A nanobody against the bacterial protein YcfA

The starting design is a 122-residue nanobody that sits against YcfA, a putative RNA-binding protein of the HicA-like family, using its framework as well as its three CDR loops. All structures and binding effects described here are computed, and none has been measured.

Target: MSNISVLKPQEVVRILENLGFVEVRQKGSHKQFRHQDGRGTTVPFHKSRDISPRLLRQIANDIGLSVEEMLESQ

Starting nanobody: DVQLVESGGGLVQPGGSLRLSCAASGFTSSIDRMGWFRQAPGKEREFIGAISSDGSKTWYAYSEKGRFTISRDNSKNTLYLQMNSLRPEDTAVYYCAARSRGAKYPGAYNYWGQGTLVTVSS

Predicted starting complex, target first:
């Protein structure tokens, strides 16, 4: 149950914060994150919806990590 | 103790192509990936993408959408950015950057080149 690359939005946000990203704005349900080096990504924040594996991979690409590296940063 | 030097910038017409290079020297064995960033006038620095030190994995920011290709020469510490179908909006200073293994914030880029200017203008 816990070994699937399916994360809740709050888990993704925690990972981004552990990696040095900060929330810089929110548009509706979408939170925008940036790192001081210039990387950035957007996380849809709906507490009742998981982040799909496809979206998680897109977020990982935006921040220059593999999904595996993101999961190691929980 | 790691130096990065970009080259290949210049003036190019809209629709044209340009290939940037980044030569890495010094204590490069500590580098686990290299990437490209750019900063257009009046804008924040923007991540383009990265490649692992062995060349086996690449990451592209979603906004890039396939016009740019990152590669490296496996026998050299040289990073490339192939840019196709260039537009005036691609005018920026392009930076090569590298991430050392064990950086304080995992994923953080801590070595930077001086930048090379790309101007896309007719």
């Amino acid at each position: 149950m816990s070994n699937i690359s399916v994360l809740k939005p709050q888990e993704v946000v925690r990972i981004l914060e552990n990696l040095g990203f900060v929330e810089v704005r929110q548009k509706g349900s979408h939170k925008q994150f940036r790192h001081q080096d210039g990387r950035g990504t957007t996380v849809p924040f709906h507490k009742s919806r998981d982040i799909s594996p496809r979206l998680l991979r897109q977020i990982a690409n935006d921040i220059g990590l593999s999904v595996e590296e993101m999961l190691e940063s929980q | 103790d790691v130096q990065l030097v970009e080259s290949g910038g210049g003036l190019v017409q809209p629709g044209g192509s340009l290939r940037l290079s980044c030569a890495a020297s010094g204590f490069t064995s500590s580098i686990d990936r290299m990437g490209w960033f750019r900063q257009a006038p009046g804008k924040e620095r923007e991540f383009i993408g990265a490649i692992s030190s062995d060349g086996s994995k690449t990451w592209y920011a979603y906004s890039e959408k396939g016009r740019f290709t990152i590669s490296r020469d496996n026998s050299k510490n040289t990073l490339y950015l192939q840019m196709n179908s260039l537009r005036p909006e691609d005018t920026a200073v392009y930076y090569c950057a590298a991430r050392s293994r064990g950086a304080k914030y995992p994923g953080a880029y801590n070595y930077w080149g001086q930048g090379t200017l790309v101007t896309v203008s007719s």

Numbering runs sequentially along each chain, without an antibody scheme. The binder's framework residues F37, E44, R45, F47, Y62 and W112 cover a target surface that includes R34, D37, G38, R39, Q58 and D62. In CDR2, W59 lies against target N61, G64 and L65, while R33 in CDR1 and R99 in CDR3 both form salt bridges with target E69. Further along CDR3, Y105 and P106 meet target L19, and G107 and Y109 engage target R39. Each round modifies the best design so far, the incumbent.

1. What does Y105→D + A108→L do in CDR3? Predicted affinity is lower, so the starting design stays. Binder Y105 rests on target L19 and G20, whereas aspartate finds no lasting partner, and L108, like the alanine, only grazes the target. Trading an aromatic ring for a charge beside a leucine plausibly accounts for the loss.

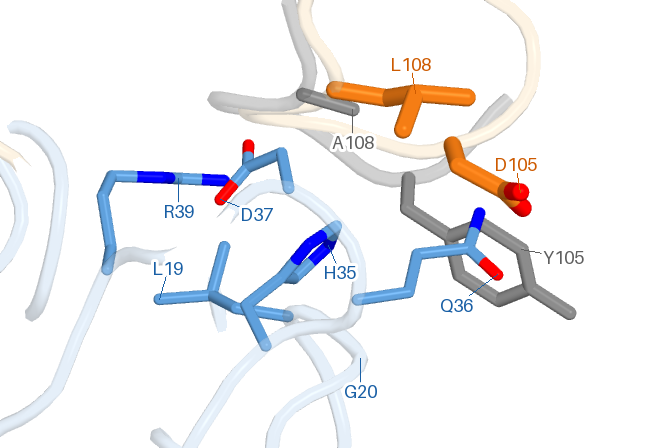
Y105→D and A108→L near target L19, G20, H35 and R39, with old side chains gray, new ones orange and target residues blue. Here and below, any dashes link polar atoms that lie close in one sampled model; some don't hold up in repeat predictions, and the text doesn't count them.

2. How does a more basic CDR3 fare, with R99→K + Y105→R + Y109→R? The set is predicted to be strongly deleterious. The original residues supply a salt bridge to target E69 and packing against target L19 and R39. The variant cannot be placed reliably, so repulsion between binder R109 and target R39 is only a possible explanation.

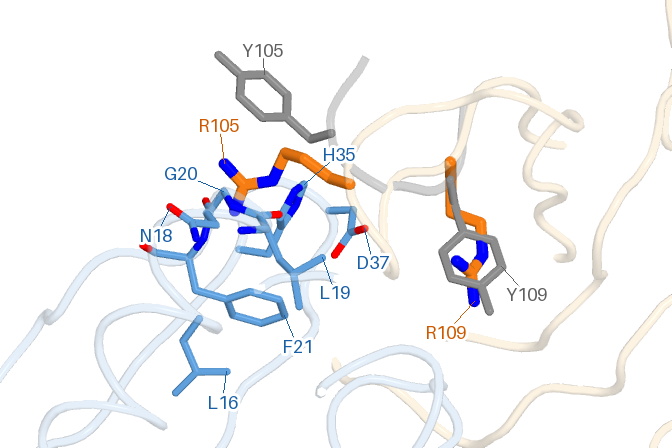
Y105→R and Y109→R overlaid on the earlier pose, near target L19, G20 and D37.

3. What follows from R33→K + W59→G? The pair is predicted to be neutral and is not kept. Lysine preserves the salt bridge to target E69 and the hydrogen bond to the target's G64 backbone. Glycine gives up tryptophan's packing and its hydrogen bond to target L65, and binder E44 stops packing against target R34. A new backbone hydrogen bond from binder Y60 to target Q58 may compensate.

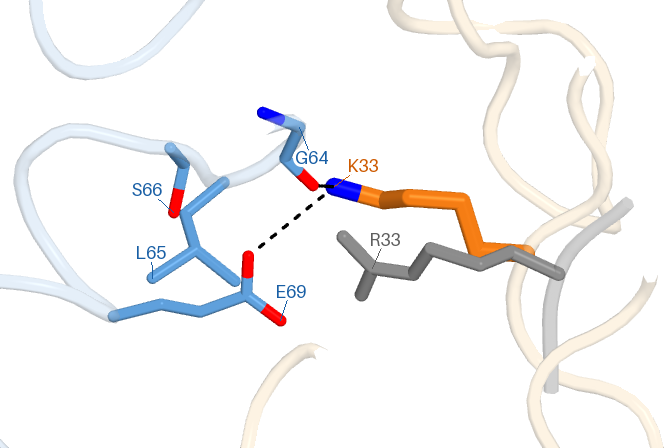
R33→K beside target G64, L65, S66 and E69.

4. And W59→H + Y109→R? Predicted affinity is much lower, and no dependable pose emerges. Since even glycine at binder position 59 is tolerated in round 3, suspicion falls on losing Y109, which lies against target R39 and bonds through its backbone to target D37.

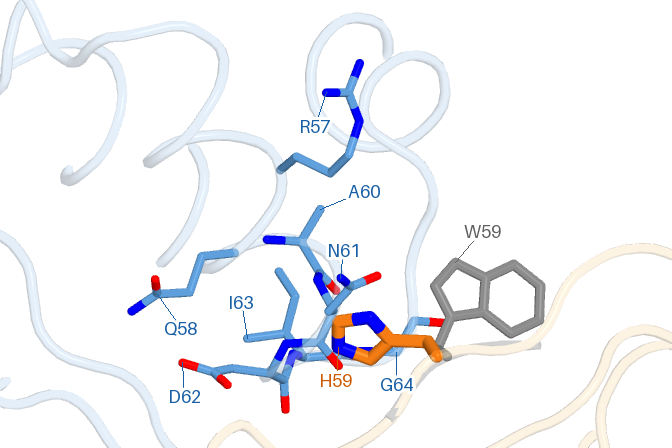
W59→H overlaid on the earlier pose, near target N61, D62 and G64.

5. Where does R33→Y + S100→V + G107→P lead? It leads to far lower predicted affinity and an uncertain placement. In the incumbent, R33 pairs with target E69, S100 has no stable contact, and the G107 backbone hydrogen-bonds to target R39. Proline restricts the backbone and lacks an amide hydrogen, so it may distort this stretch, though its effect is not isolated.

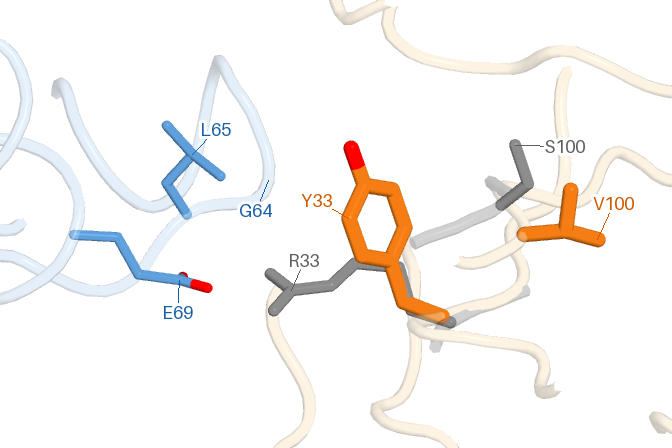
R33→Y and S100→V overlaid on the earlier pose, near target G64, L65 and E69.

6. What about R33→N + G107→Q, at two of the same positions? Predicted affinity is higher, and this becomes the incumbent. Binder Q107 keeps the backbone bond to target R39 and adds packing against target L19 and L65, while binder W59 gains contact with target S66. The shorter N33 loses arginine's bonds to target G64 and E69, and binder E44 loses its packing on target R34. Filling the space beside the two leucines may outweigh those losses.

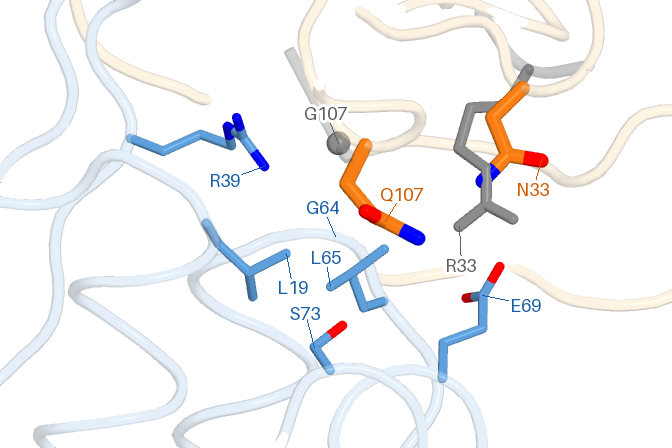
R33→N and G107→Q among target L19, R39, G64, L65 and E69.

7. How does the new incumbent take K57→A + R99→Q + Y109→F? The predicted effect is severely deleterious, with no trustworthy pose. Binder K57 only brushes target S66, so the likelier causes are removing the charge that R99 offers target E69 or the hydroxyl of Y109, whose side chain meets target R39.

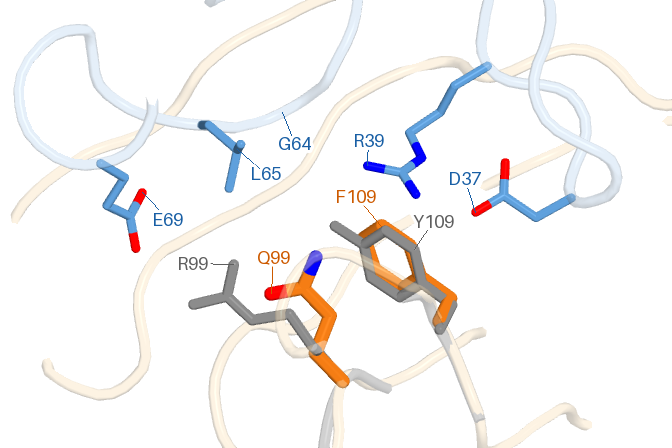
R99→Q and Y109→F overlaid on the earlier pose, near target D37, R39 and E69.

8. Suppose two aromatics turn polar, with W59→Q + Y109→E? Predicted affinity is far lower. The rings being replaced cover target N61, G64 to S66, and R39. Glutamate might in principle pair with that arginine, but the variant has no reliable pose, which suggests that an opposite charge cannot make up for the missing rings.

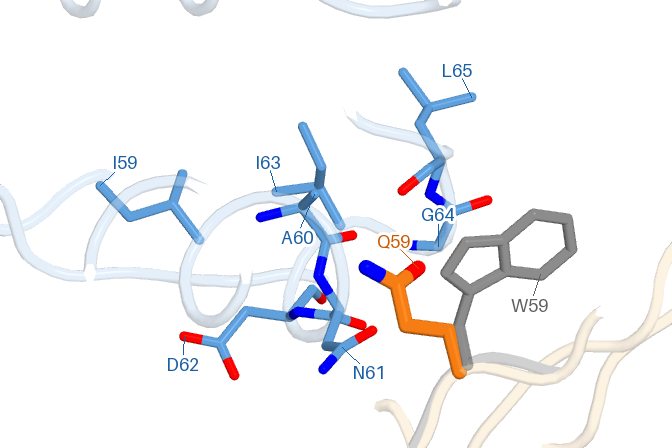
W59→Q overlaid on the earlier pose, near target N61, G64 and L65.

9. What happens with the neighbouring substitutions A108→V + Y109→G? They are predicted to be highly deleterious, leaving the binding mode unresolved. Binder A108 only skims target R39, while Y109 packs against it. Glycine removes that side chain and may loosen the loop, and the branched valine could add strain.

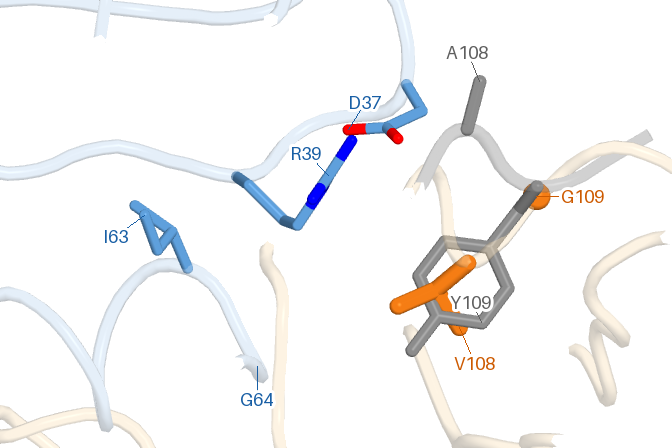
A108→V and Y109→G overlaid on the earlier pose, near target D37 and R39.

10. And three in a row, Q107→M + A108→E + Y109→M? Predicted affinity is much lower. This binder segment normally lies along target R39, with Q107 reaching target L19 and L65. Methionine ought to suit leucines, but without a credible pose the contacts cannot show which substitution does the damage.

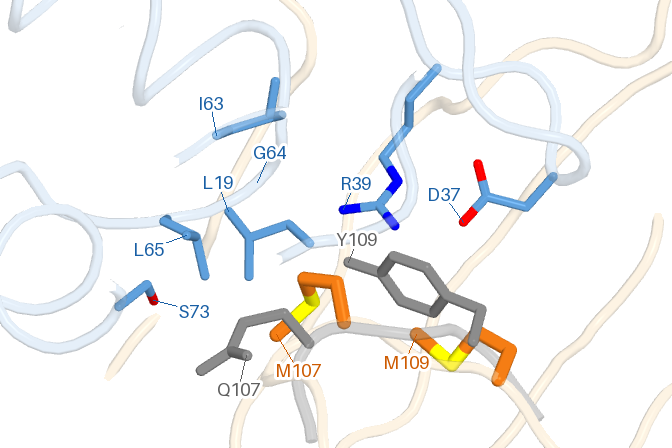
Q107→M and Y109→M with target L19, D37, R39 and L65.

11. What is the effect of W59→Y + R99→S + Y109→R? The combination is predicted to be strongly deleterious, and its placement is unclear. Binder position 59 stays aromatic, but serine cannot form the salt bridge to target E69, and arginine brings a like charge toward target R39. Either could contribute.

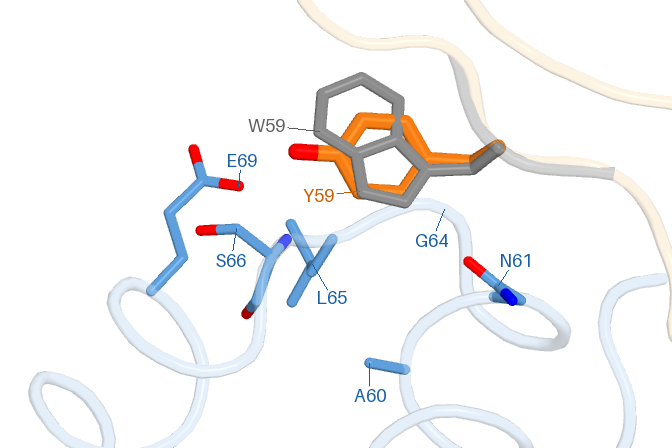
W59→Y overlaid on the earlier pose, near target N61, G64, L65 and S66.

12. How about Q107→L + A108→D? Predicted affinity is far lower, with no settled pose, even though binder R99 and Y109 remain. Branched leucine may fit against target L19 and L65 less well than glutamine. Alternatively, an aspartate where alanine lightly touches target R39 may be repelled by the target's nearby D37.

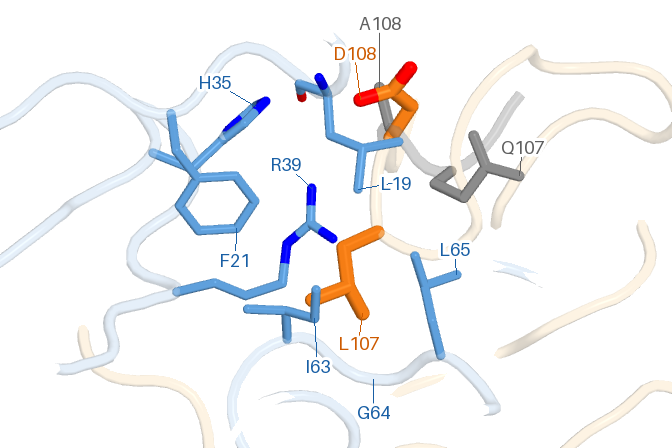
Q107→L and A108→D overlaid on the earlier pose, near target L19, R39 and L65.

13. What comes of N33→A + Q107→K? The pair is predicted to be beneficial and is carried forward. Binder K107 retains the backbone bond to target R39 and trades glutamine's packing for a salt bridge with target E69, while A33 gives up only marginal contacts. Elsewhere, binder R99 and Y109 gain hydrogen bonds to target G64 and D37 respectively, binder E44 again packs against target R34, and binder W59 leaves target S66. Restoring a second positive partner for the target's E69 is a plausible reason for the gain.

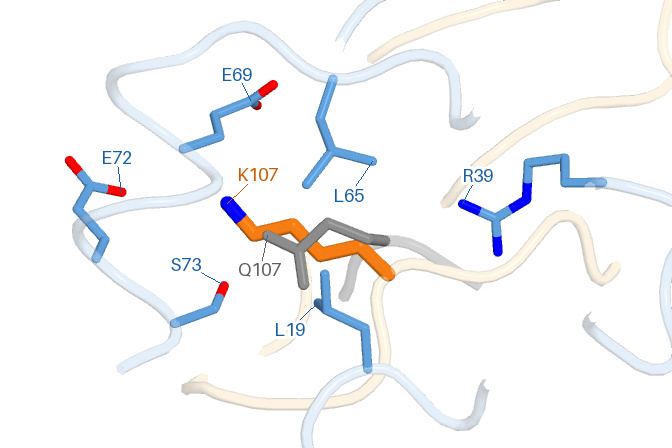
Q107→K among target L19, R39, L65 and E69.

14. With that lysine in place, what does W59→S + R99→V do? Predicted affinity is much lower, and no pose can be trusted. Serine removes the ring that covers target N61, G64 and L65, and valine cannot reproduce arginine's bonds to target G64 and E69. Given round 3, the loss of binder R99 seems the more serious.

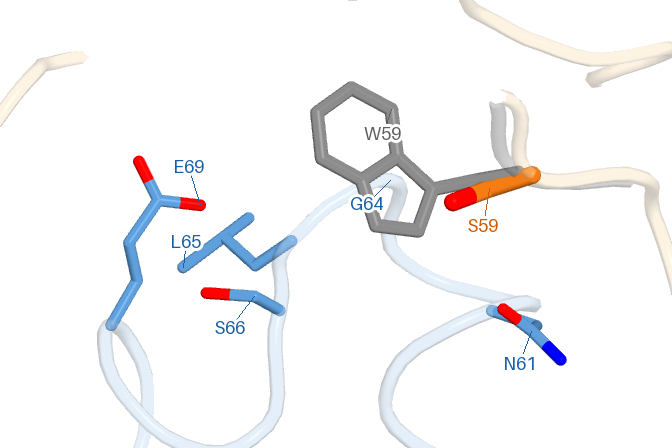
W59→S overlaid on the earlier pose, near target N61, G64 and L65.

15. What if A108→K + Y109→D puts two charges into CDR3? The change is predicted to be severely deleterious. On paper the charges complement target D37 and R39, but binder Y109 already packs against both, and the variant finds no convincing pose. Charges pay a price for shedding water, and here they may not repay the loss of the ring.

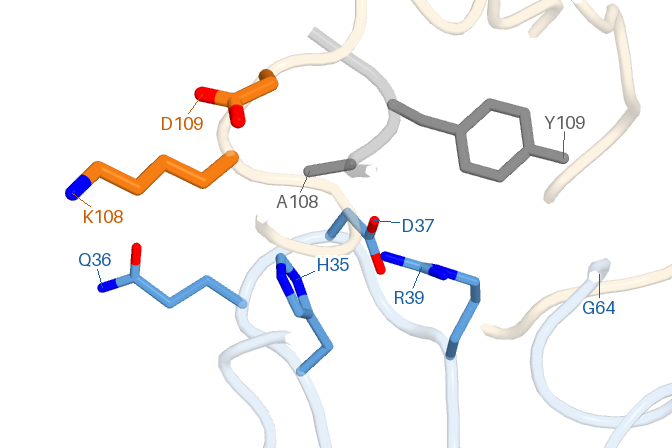
A108→K and Y109→D overlaid on the earlier pose, near target H35, D37 and R39.

16. How does the design respond to Y105→Q + A108→S + N110→P? Predicted affinity is higher, and all three join the incumbent. Where tyrosine rests on target N18, L19 and S73, binder Q105 instead packs against target H35 and hydrogen-bonds to it. Binder S108 only grazes target R39, and P110, like the asparagine, makes no persistent contact. Binder W59 regains target S66, while binder Y109 lets go of target D37. The new hydrogen bond or a loop stiffened by proline may help, but the two cannot be separated.

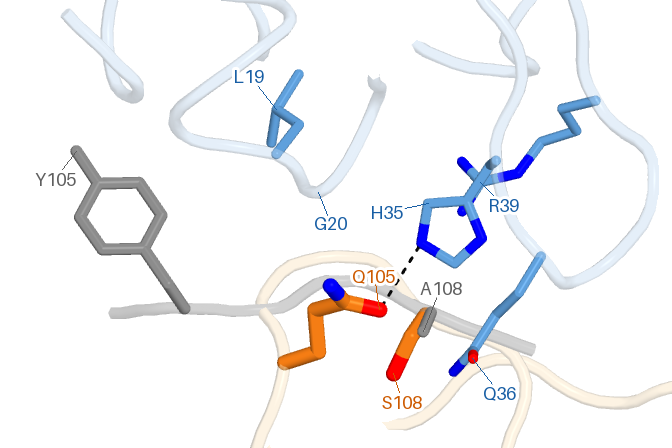
Y105→Q and A108→S near target L19, H35 and R39, with the old binder overlaid on the new pose.

17. What do W59→L + P106→S + Y109→T bring? They bring far lower predicted affinity and no well-defined pose. Binder P106 touches target N18 and L19 only lightly, though it may shape the loop. Leucine cannot make tryptophan's hydrogen bond to target L65, and threonine probably covers target R39 less well than tyrosine.

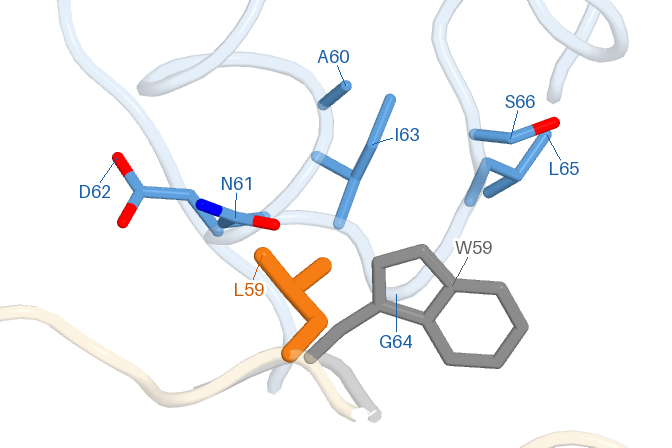
W59→L overlaid on the earlier pose, near target N61, G64, L65 and S66.

18. And what of W59→R + Q105→I + P106→S? This set is predicted to be strongly deleterious, so the incumbent stands. Binder R59 keeps the hydrogen bond to the target's L65 backbone and packs against target L65 and S66, but no longer N61 or G64. Binder I105 loses both interactions with target H35, and S106 merely brushes target L19. Those losses, perhaps with a floppier loop, could explain the drop.

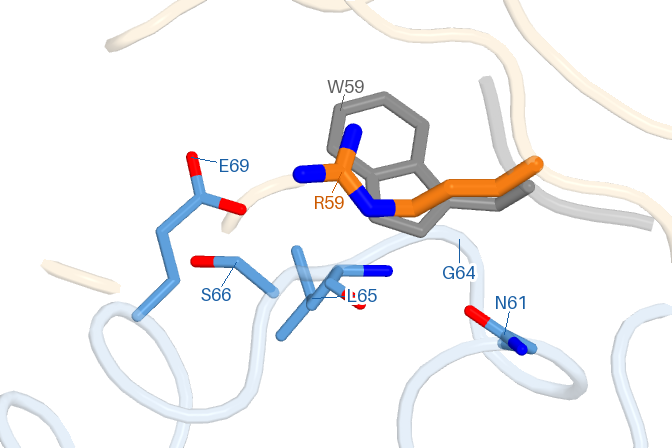
W59→R beside target N61, G64, L65 and S66.

The best design overall comes from round 16. It carries R33→A + Y105→Q + G107→K + A108→S + N110→P relative to the start, its predicted affinity is much higher, and its interface is modelled with confidence.

Final nanobody: DVQLVESGGGLVQPGGSLRLSCAASGFTSSIDAMGWFRQAPGKEREFIGAISSDGSKTWYAYSEKGRFTISRDNSKNTLYLQMNSLRPEDTAVYYCAARSRGAKQPKSYPYWGQGTLVTVSS

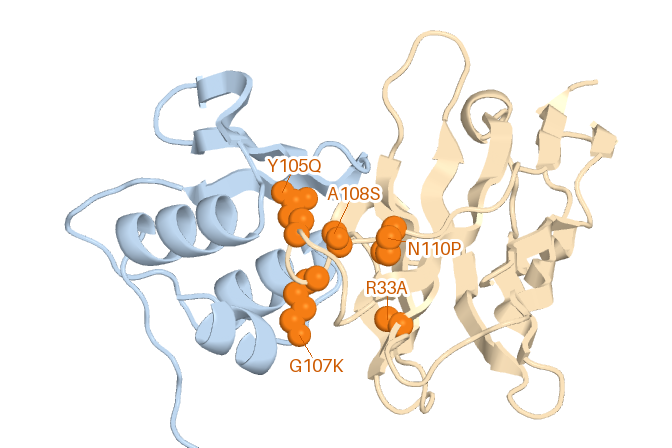
The final complex, with the target pale blue, the binder pale orange and the side chains that differ from the start as orange spheres.

What, then, does this target want? The predictions favor positive side chains around target E69, supplied by binder R99 and K107. The lysine also lays its hydrocarbon stem against target L19 and L65 in the final model, while its backbone bonds to target R39. With these present, binder position 33 can be small, although the neighbouring D32 leaves a like charge near target E69 whose cost is untested. At binder position 105, the favored design has a neutral polar glutamine that bonds to target H35.

The predictions also favor aromatic cover for target D37 and R39, shared among binder F37, F47, Y109 and W112. Binder E44 and R45 hold target R34, and binder Y62 meets target Q58 and D62, though none of the framework contacts is tested by substitution. Tryptophan at binder position 59 gives broad contact around target G64 and L65, even if one variant does without it at no predicted cost.

Above all, the predictions argue against replacing binder R99 or Y109. Every variant that does so has much lower predicted affinity, although always alongside other substitutions. With the same caution, they disfavor proline, leucine or methionine at binder position 107, the loss of P106, and bulky or charged residues at 108, where the favored designs keep a small alanine or serine.